# Reading a Helical Binder Against a Positively Charged Surface

The surface to be covered is mostly helical, edged by strands and loops. It is rich in positive charge, with a few hydrophobic side chains among the charged ones. It belongs to the DUF6630 domain-containing protein from Lachnospiraceae, and the binder is an 88-residue minibinder. Every structure and every binding effect in these notes is computed; none has been measured.

Target sequence: MGFFKSRQEKEVPDTHEEPHYHHPLLEIVRIVCSNNPEILDSARKCIKNTEKYYQSHLEDYEARGMSLKNPPASLQWMGCIDLLIHHQFACECDWCEELSGFLSAVSDLKTVKRHSLEIEESWFQQQDSIPQWCEILDKKWEKSGYVLAAFDIDSDSYVMFLCQKNFLKKLKALAESLGFRIDLSMNM

Starting binder sequence: NDESEVERMMEEFFALSDAFVDRMFEKAEEEGLSEDDLKEIKKSLQPLHDTMFSIMEAYNSGEMSEDEAKEAMAEESKKLRELIEKYK

Predicted structure:
């Protein structure tokens, strides 16, 4: 027998492992949605059974030009981002979006409403780019402790979310560990 | 990704606070919770948020030790849970 070590008491894991600590993508979703249980449940399905999740969300994936030929990691990344957009924790603007559309999209974020963040159209120049408008919001919201961050989806659109600045470093590291990118929207 | 206990306590605090506010928004839409009640909840949360931001600033600058920050954050978390219980 190769186990003559004492077995009077098995070493039992005594830590509480919560599902959101097992996968970096689930951690990202948890942070962005403030631990919303419905969103986390859907994200777990996307991560655990990506093919089944794809089949139940065909319209979203087709709109992205994606299929099961894409790597599972890419399907998981985009699926969780679309989940956040659907629940108004993220918003998407095409690069050519006009100022009024940009302001409408950002003001509709559940998180912007939650924190009563002010937006005034007079702060902005119509001819500026989305990253420049995001920089203005970051400056105006400086005292709030929040910034606009973005998921890099390798496209001409911007997918933005409100981020408490103390979480940004962790979110960047989690995305990098998956081979993806999160950054300030103004750096996109 | 190194995770300090201070950072984890901050994350748990804000996740709980945010979920509380989101739940109250849902309740207002479903059951007609007044705008005055929502305003009062946000007003009650603001001092707790301000203190948590101050603790994190002091910890990051080295003005507050890890043990001091953990103790201060535990006290703020207790206040948050008491506030949430008041509205159940």
């Amino acid at each position: 027998m190769g186990f003559f070590k004492s077995r009077q008491e098995k070493e039992v894991p005594d830590t509480h492992e919560e599902p959101h600590y097992h996968h970096p993508l689930l951690e990202i979703v948890r942070i962005v949605c403030s631990n919303n249980p419905e969103i986390l449940d859907s994200a777990r399905k996307c991560i655990k059974n990506t093919e089944k999740y794809y089949q139940s969300h065909l319209e979203d994936y087709e709109a992205r030009g994606m299929s099961l030929k894409n790597p599972p990691a890419s399907l998981q990344w985009m699926g969780c981002i679309d989940l956040l957009i659907h629940h108004q924790f993220a918003c998407e603007c095409d690069w050519c979006e006009e100022l009024s559309g940009f302001l409408s999209a950002v003001s509709d974020l559940k998180t912007v409403k939650r924190h009563s963040l002010e937006i005034e159209e007079s702060w902005f120049q119509q001819q500026d780019s989305i990253p420049q408008w995001c920089e203005i919001l970051d400056k105006k919201w400086e005292k709030s402790g929040y910034v606009l961050a973005a998921f890099d989806i390798d496209s001409d659109s911007y997918v933005m979310f409100l981020c408490q600045k103390n979480f940004l470093k962790k979110l960047k590291a989690l995305a990098e560990s998956l081979g993806f990118r999160i950054d300030l929207s103004m750096n996109m | 990704n190194d995770e300090s206990e201070v950072e984890r306590m901050m994350e748990e605090f804000f996740a709980l606070s945010d979920a509380f506010v989101d739940r109250m928004f849902e309740k207002a839409e479903e059951e007609g919770l007044s705008e005055d009640d929502l305003k009062e909840i946000k007003k009650s949360l603001q001092p707790l948020h301000d203190t948590m931001f101050s603790i994190m600033e002091a910890y990051n600058s080295g003005e507050m030790s890890e043990d001091e920050a953990k103790e201060a954050m535990a006290e703020e978390s207790k206040k948050l849970r008491e506030l949430i219980e008041k509205y159940k």

On the target, the positive charge comes largely from R30, K110, K113, R114 and K170, with F167 as a hydrophobic landmark and S34, N35 and S116 in loops. The binder meets this surface mainly with helix 1. In the starting model, E3 and E11 form salt bridges with K170, and E11 also pairs with R30. D18 and D22 pair with R114, while M10 and F14 lie against F167. From helix 2, K42 hydrogen-bonds to S116 and F53 touches Q164.

Each candidate below is compared with the parent, the best design so far. Try to guess each result from the heading.

## 1. A19→M and D22→E

If the binder undergoes A19→M and D22→E, both in helix 1, its complex with the target is predicted to form far less readily than the parent's. The parent stays. In it, A19 has no steady contact, while D22 forms a salt bridge with target R114. The candidate settles into no reliable pose, so its new contacts cannot be read. Glutamate keeps the negative charge, so charge alone does not explain the loss; the added bulk of either side chain may contribute.

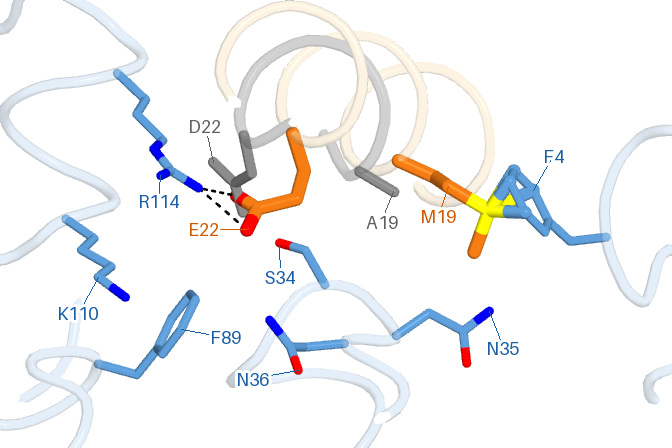
A19→M and D22→E, with the old side chains in gray, the new ones in orange and target residues including S34, K110 and R114 in blue. In every panel, a dashed line is a polar contact in that particular model; the text counts only contacts that most of the models share.

## 2. L16→E and F53→Q

L16→E in helix 1 and F53→Q in helix 2 are together expected to leave affinity for the target about the same, and the parent is kept. Position 16 has no steady contact before or after. At position 53, phenylalanine packs against target Q164, whereas glutamine hydrogen-bonds to the backbone of target S144. The new polar contact may make up for the lost packing.

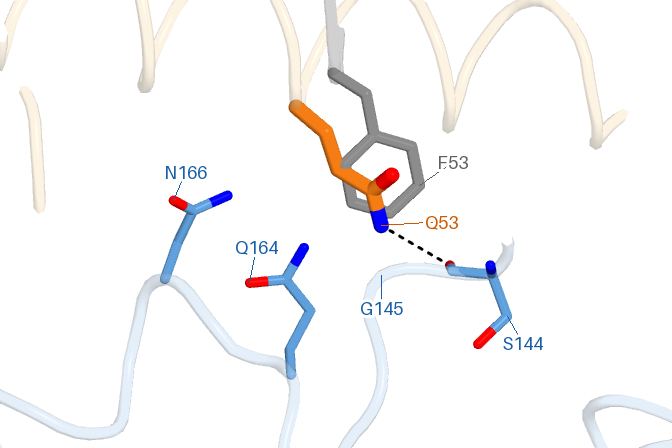
F53→Q beside target residues S144, G145, Q164 and N166.

## 3. R8→A and F14→W

The pair R8→A and F14→W, both in helix 1, is predicted to hurt binding badly, so neither substitution is carried forward. In the parent, R8 makes no steady contact, and F14 packs on target Q164 and F167. The model gives the candidate no dependable pose. Tryptophan is aromatic like phenylalanine but larger, so it may not fit the same space, though R8→A could share the blame.

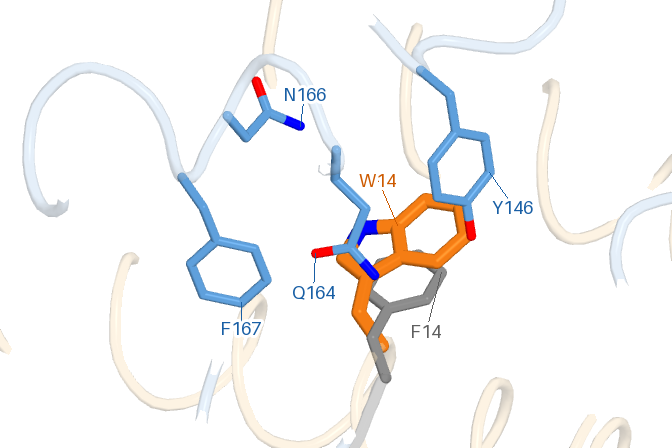
F14→W beside target residues Y146, Q164, N166 and F167.

## 4. V21→L and F25→L

If the binder undergoes V21→L and F25→L, both in helix 1, its complex with the target is predicted to form more readily. This candidate becomes the parent. Position 21 packs on target R114 with either side chain. F25 only grazes target K113 and R114, while L25 packs properly on R114. Leucine's smaller, flexible side chain may suit the long arginine better than a rigid ring, but the two substitutions are not separated.

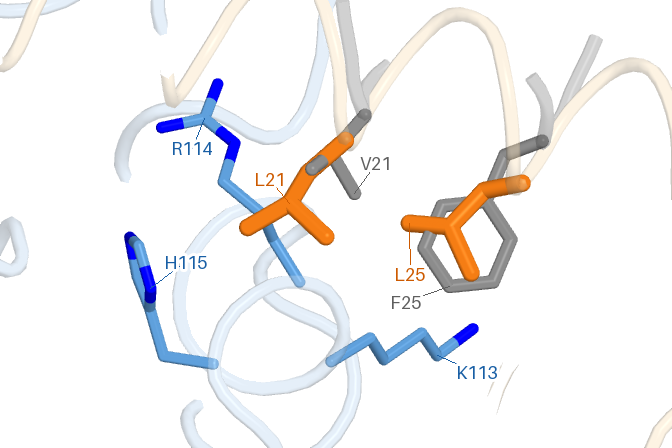
V21→L and F25→L beside target residues K113, R114 and H115.

## 5. D18→V and L21→Y

D18→V and L21→Y, neighbors on helix 1, are expected to lower affinity for the target drastically; the parent remains. There, D18 forms a salt bridge with target R114 and a hydrogen bond to target S34, and L21 packs on R114. The candidate's own contacts are too uncertain to describe. Valine has no charge to offer R114, which may explain part of the loss; the share due to tyrosine is unknown.

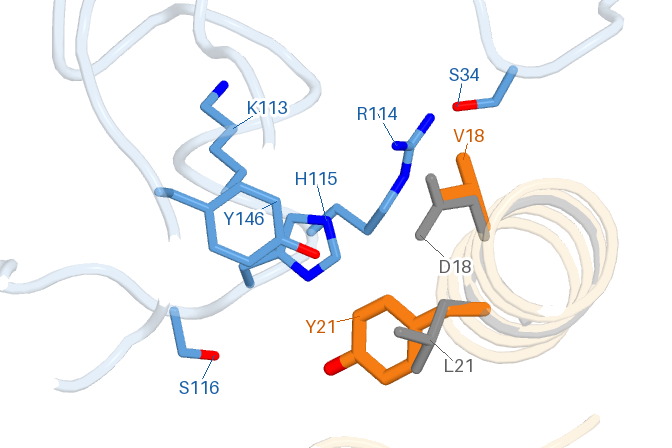
D18→V and L21→Y, with the variant laid onto the earlier design's pose, beside target residues S34, R114 and Y146.

## 6. E11→A and D22→T

The E11→A and D22→T change, again in helix 1, is predicted to hurt binding severely, and the parent is retained. E11 bridges target R30 and K170 and also packs on F167, while D22 pairs with target R114. No trustworthy pose emerges for the candidate. Both substitutions remove a negative charge facing positive target residues, a likely reason for the drop, although their separate costs cannot be told.

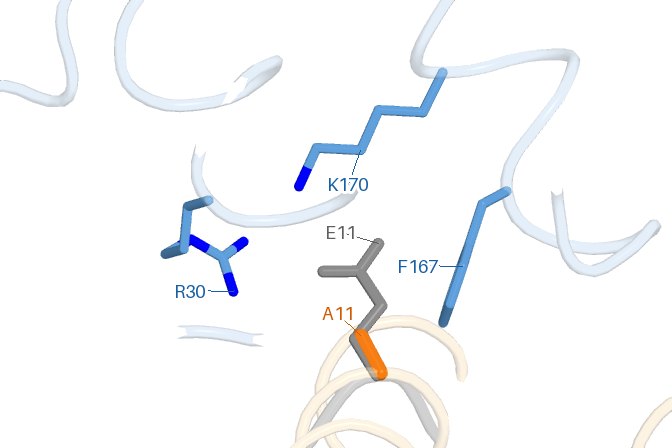
E11→A, with the variant laid onto the earlier design's pose, beside target residues R30, F167 and K170.

## 7. L21→A and K42→Y

If the binder undergoes L21→A in helix 1 and K42→Y in helix 2, its complex with the target is predicted to form far less readily. The parent stands. Its L21 packs on target R114, and its K42 hydrogen-bonds to target S116. The candidate's placement is unresolved, so what replaces these contacts is unknown. Alanine is much smaller than leucine and probably covers less of R114, but the tyrosine may matter too.

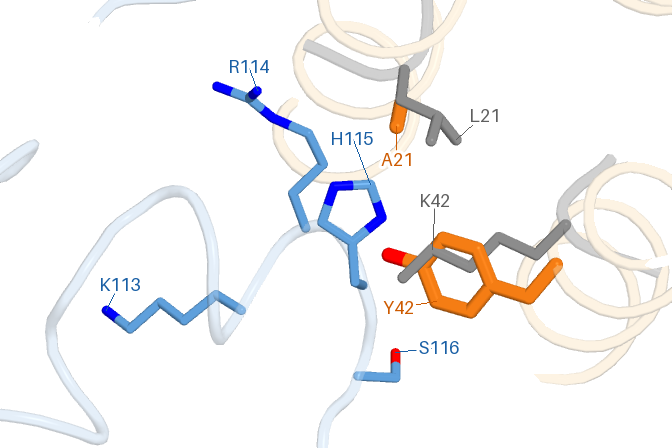
L21→A and K42→Y beside target residues K113, R114, H115 and S116.

## 8. E11→M and H49→R

E11→M in helix 1 and H49→R in helix 2 are expected to lower affinity for the target, so the parent is unchanged. M11 still packs on target F167 and K170, but the salt bridges E11 makes with R30 and K170 are gone. R49 gains a hydrogen bond to target Y146, where H49 has no steady contact. The likely reading is that the new contact does not repay the loss of two charge pairings.

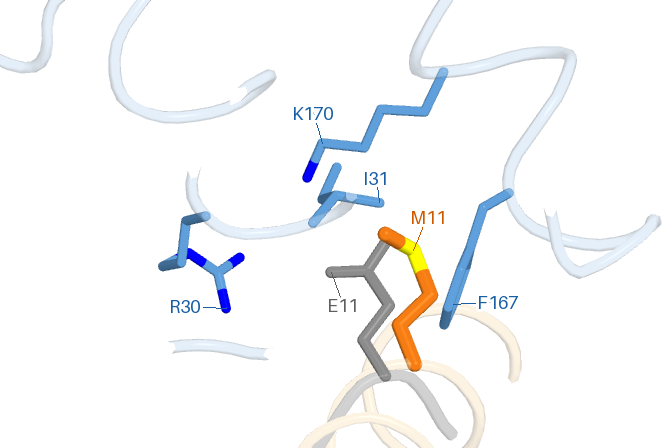
E11→M beside target residues R30, I31, F167 and K170.

## 9. E3→L and L21→Q

The E3→L and L21→Q change is predicted to hurt binding very strongly, and the parent is kept. E3 sits in the loop before helix 1 and forms a salt bridge with target K170; L21 packs on target R114. The candidate has no pose firm enough to interpret. Leucine cannot pair with K170's charge, and glutamine puts a polar group where a hydrophobic one packs, so either substitution could be responsible.

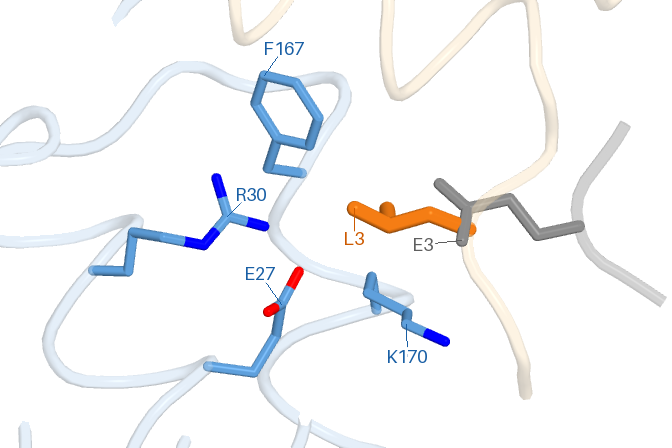
E3→L beside target residues E27, R30, F167 and K170.

## 10. A15→I and D37→A

If the binder undergoes A15→I in helix 1 and D37→A in helix 2, its complex with the target is predicted to form far more readily. Both substitutions enter the new parent. A15 merely brushes target S34 and N35, whereas I15 packs on S34 and F167. Position 37 has no steady contact either way. Elsewhere, E12 takes over the salt bridge with target R30 from E11, despite lying near the like-charged E27, and D18 loses its hydrogen bond to S34. Isoleucine's larger hydrophobic surface probably helps, though D37→A is not excluded.

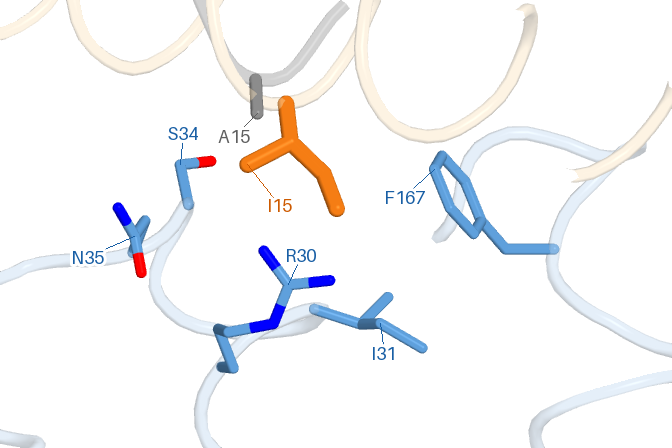
A15→I beside target residues R30, I31, S34, N35 and F167.

## 11. E12→W and I15→V

E12→W and I15→V, both in helix 1, are expected to lower affinity for the target dramatically; the parent holds. The binder shifts on the surface. E12's salt bridge with target R30 gives way to tryptophan packing on target T15, E18 and P19, while V15 touches S34 and N35 but no longer F167. E11 regains a pairing with R30, yet the prediction is still poor. Losing E12's charge and isoleucine's extra bulk may both count.

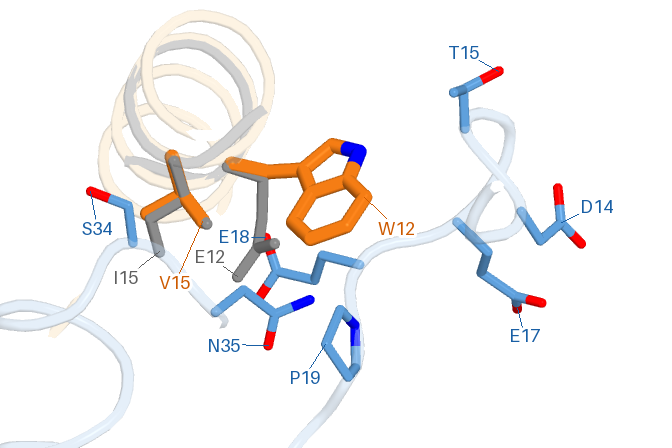
E12→W and I15→V, with the old binder laid onto the new pose, beside target residues T15, E18, P19, S34 and N35.

## 12. F14→V and N60→K

The change F14→V in helix 1 with N60→K in helix 2 is predicted to be roughly neutral for binding, so the parent does not change. V14 still packs on target Q164 and F167, and position 60 has no steady contact before or after. D18 gains a hydrogen bond to target Y146, and F53 packs on Q164. A smaller hydrophobic side chain seems able to keep the contacts made at position 14.

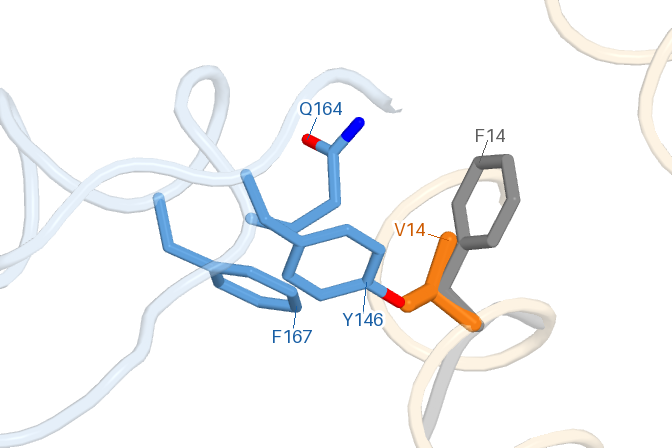
F14→V beside target residues Y146, Q164 and F167.

## 13. E12→N and F14→L

If the binder undergoes E12→N and F14→L, both in helix 1, its complex with the target is predicted to form less readily. The parent is retained. L14 keeps its packing on target Q164 and F167 and adds N166, but N12 has no steady contact where E12 pairs with target R30. The pose also shifts, with new hydrogen bonds from D18 to H115 and from K42 to the backbone of R114. The lost charge pairing is the likelier cause.

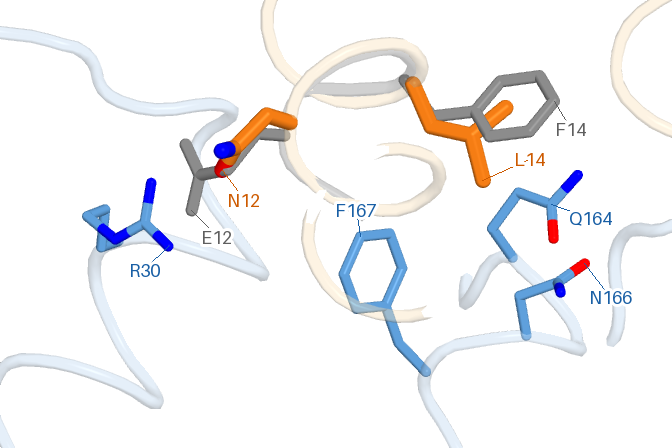
E12→N and F14→L beside target residues R30, Q164, N166 and F167.

## 14. D22→E and K42→Y

D22→E in helix 1 and K42→Y in helix 2 are expected to lower affinity for the target, and neither is carried forward. E22 keeps the salt bridge with target R114. Y42 exchanges the parent's hydrogen bond to target S116 for one to the backbone of R114. Since each position still has a polar contact, the listed contacts do not explain the loss.

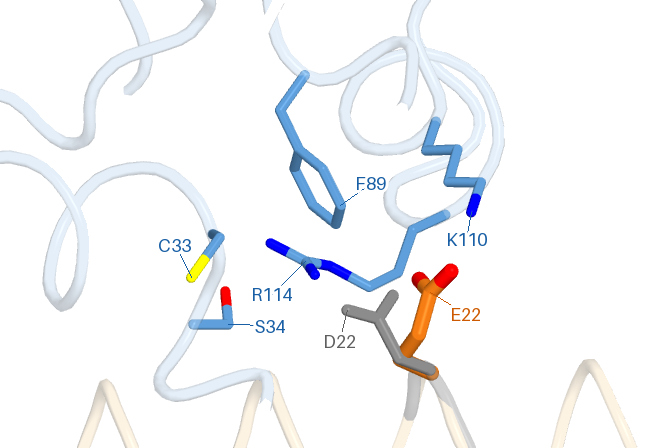
D22→E beside target residues C33, S34, F89, K110 and R114.

## 15. E11→L and L25→M

The E11→L and L25→M change, within helix 1, is predicted to help binding, and both substitutions are adopted. E11 pairs with target K170 and packs on F167; L11 gives up the charge pairing but packs on I31, F167 and K170. M25 reaches both K113 and R114, where L25 packs on R114 alone. In this parent E12 already pairs with R30, so replacing E11 probably costs less charge than it did earlier, while adding hydrophobic contact.

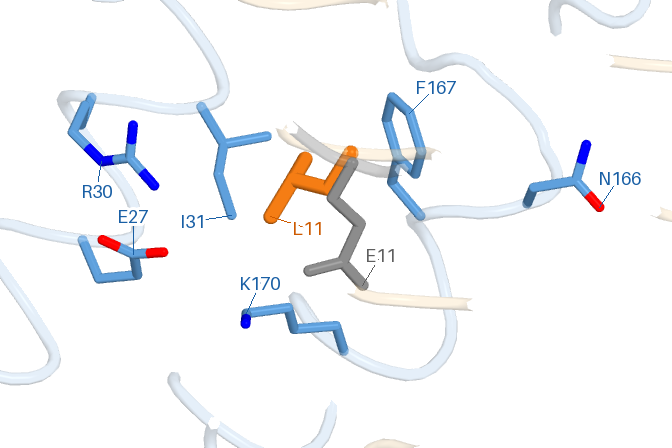
E11→L beside target residues E27, R30, I31, F167 and K170.

## The final design

The last candidate is the overall best, predicted to bind far better than the starting design. It carries V21→L, F25→L→M, A15→I, D37→A and E11→L.

Final binder sequence: NDESEVERMMLEFFILSDAFLDRMMEKAEEEGLSEDALKEIKKSLQPLHDTMFSIMEAYNSGEMSEDEAKEAMAEESKKLRELIEKYK

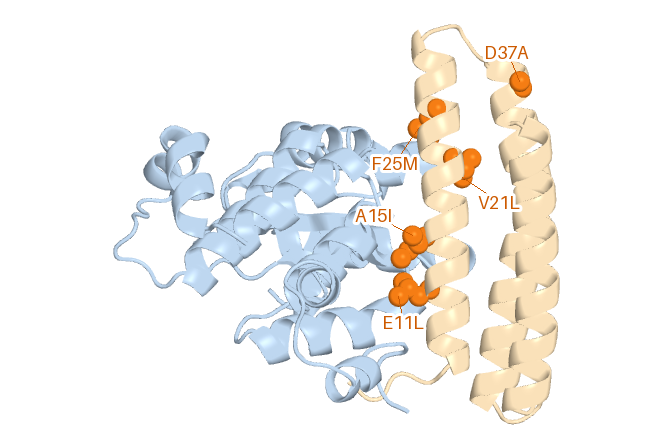
The whole final complex, with the target in pale blue, the binder in pale orange and the side chains that differ from the start as orange spheres.

## What this target wants from a binder

The predictions favor one helix that alternates acidic and hydrophobic contacts. Acids suit the positive residues: E3 for K170, E12 for R30, and D18 and D22 for R114. Every substitution tried at these positions came with a predicted loss, but always alongside another substitution. At 22, even glutamate fares poorly in both its trials, so aspartate is the safer choice.

Hydrophobic side chains suit the positions between. Isoleucine at 15 reaches I31, S34 and N35, and leucine at 21 covers R114, where alanine, glutamine and tyrosine all appear in failed pairs. Position 25 favors flexible leucine or methionine over phenylalanine. Position 11 depends on context: leucine looks good once E12 holds R30, whereas methionine looks poor while E11 still does that job. At 14, phenylalanine or valine seems acceptable and tryptophan risky.

On helix 2, K42 is best left as lysine, since tyrosine appears in two losing pairs, while position 53 seems to tolerate glutamine. Above all, the predictions advise against giving up an acid that faces R30 or R114 unless another acid already does its work.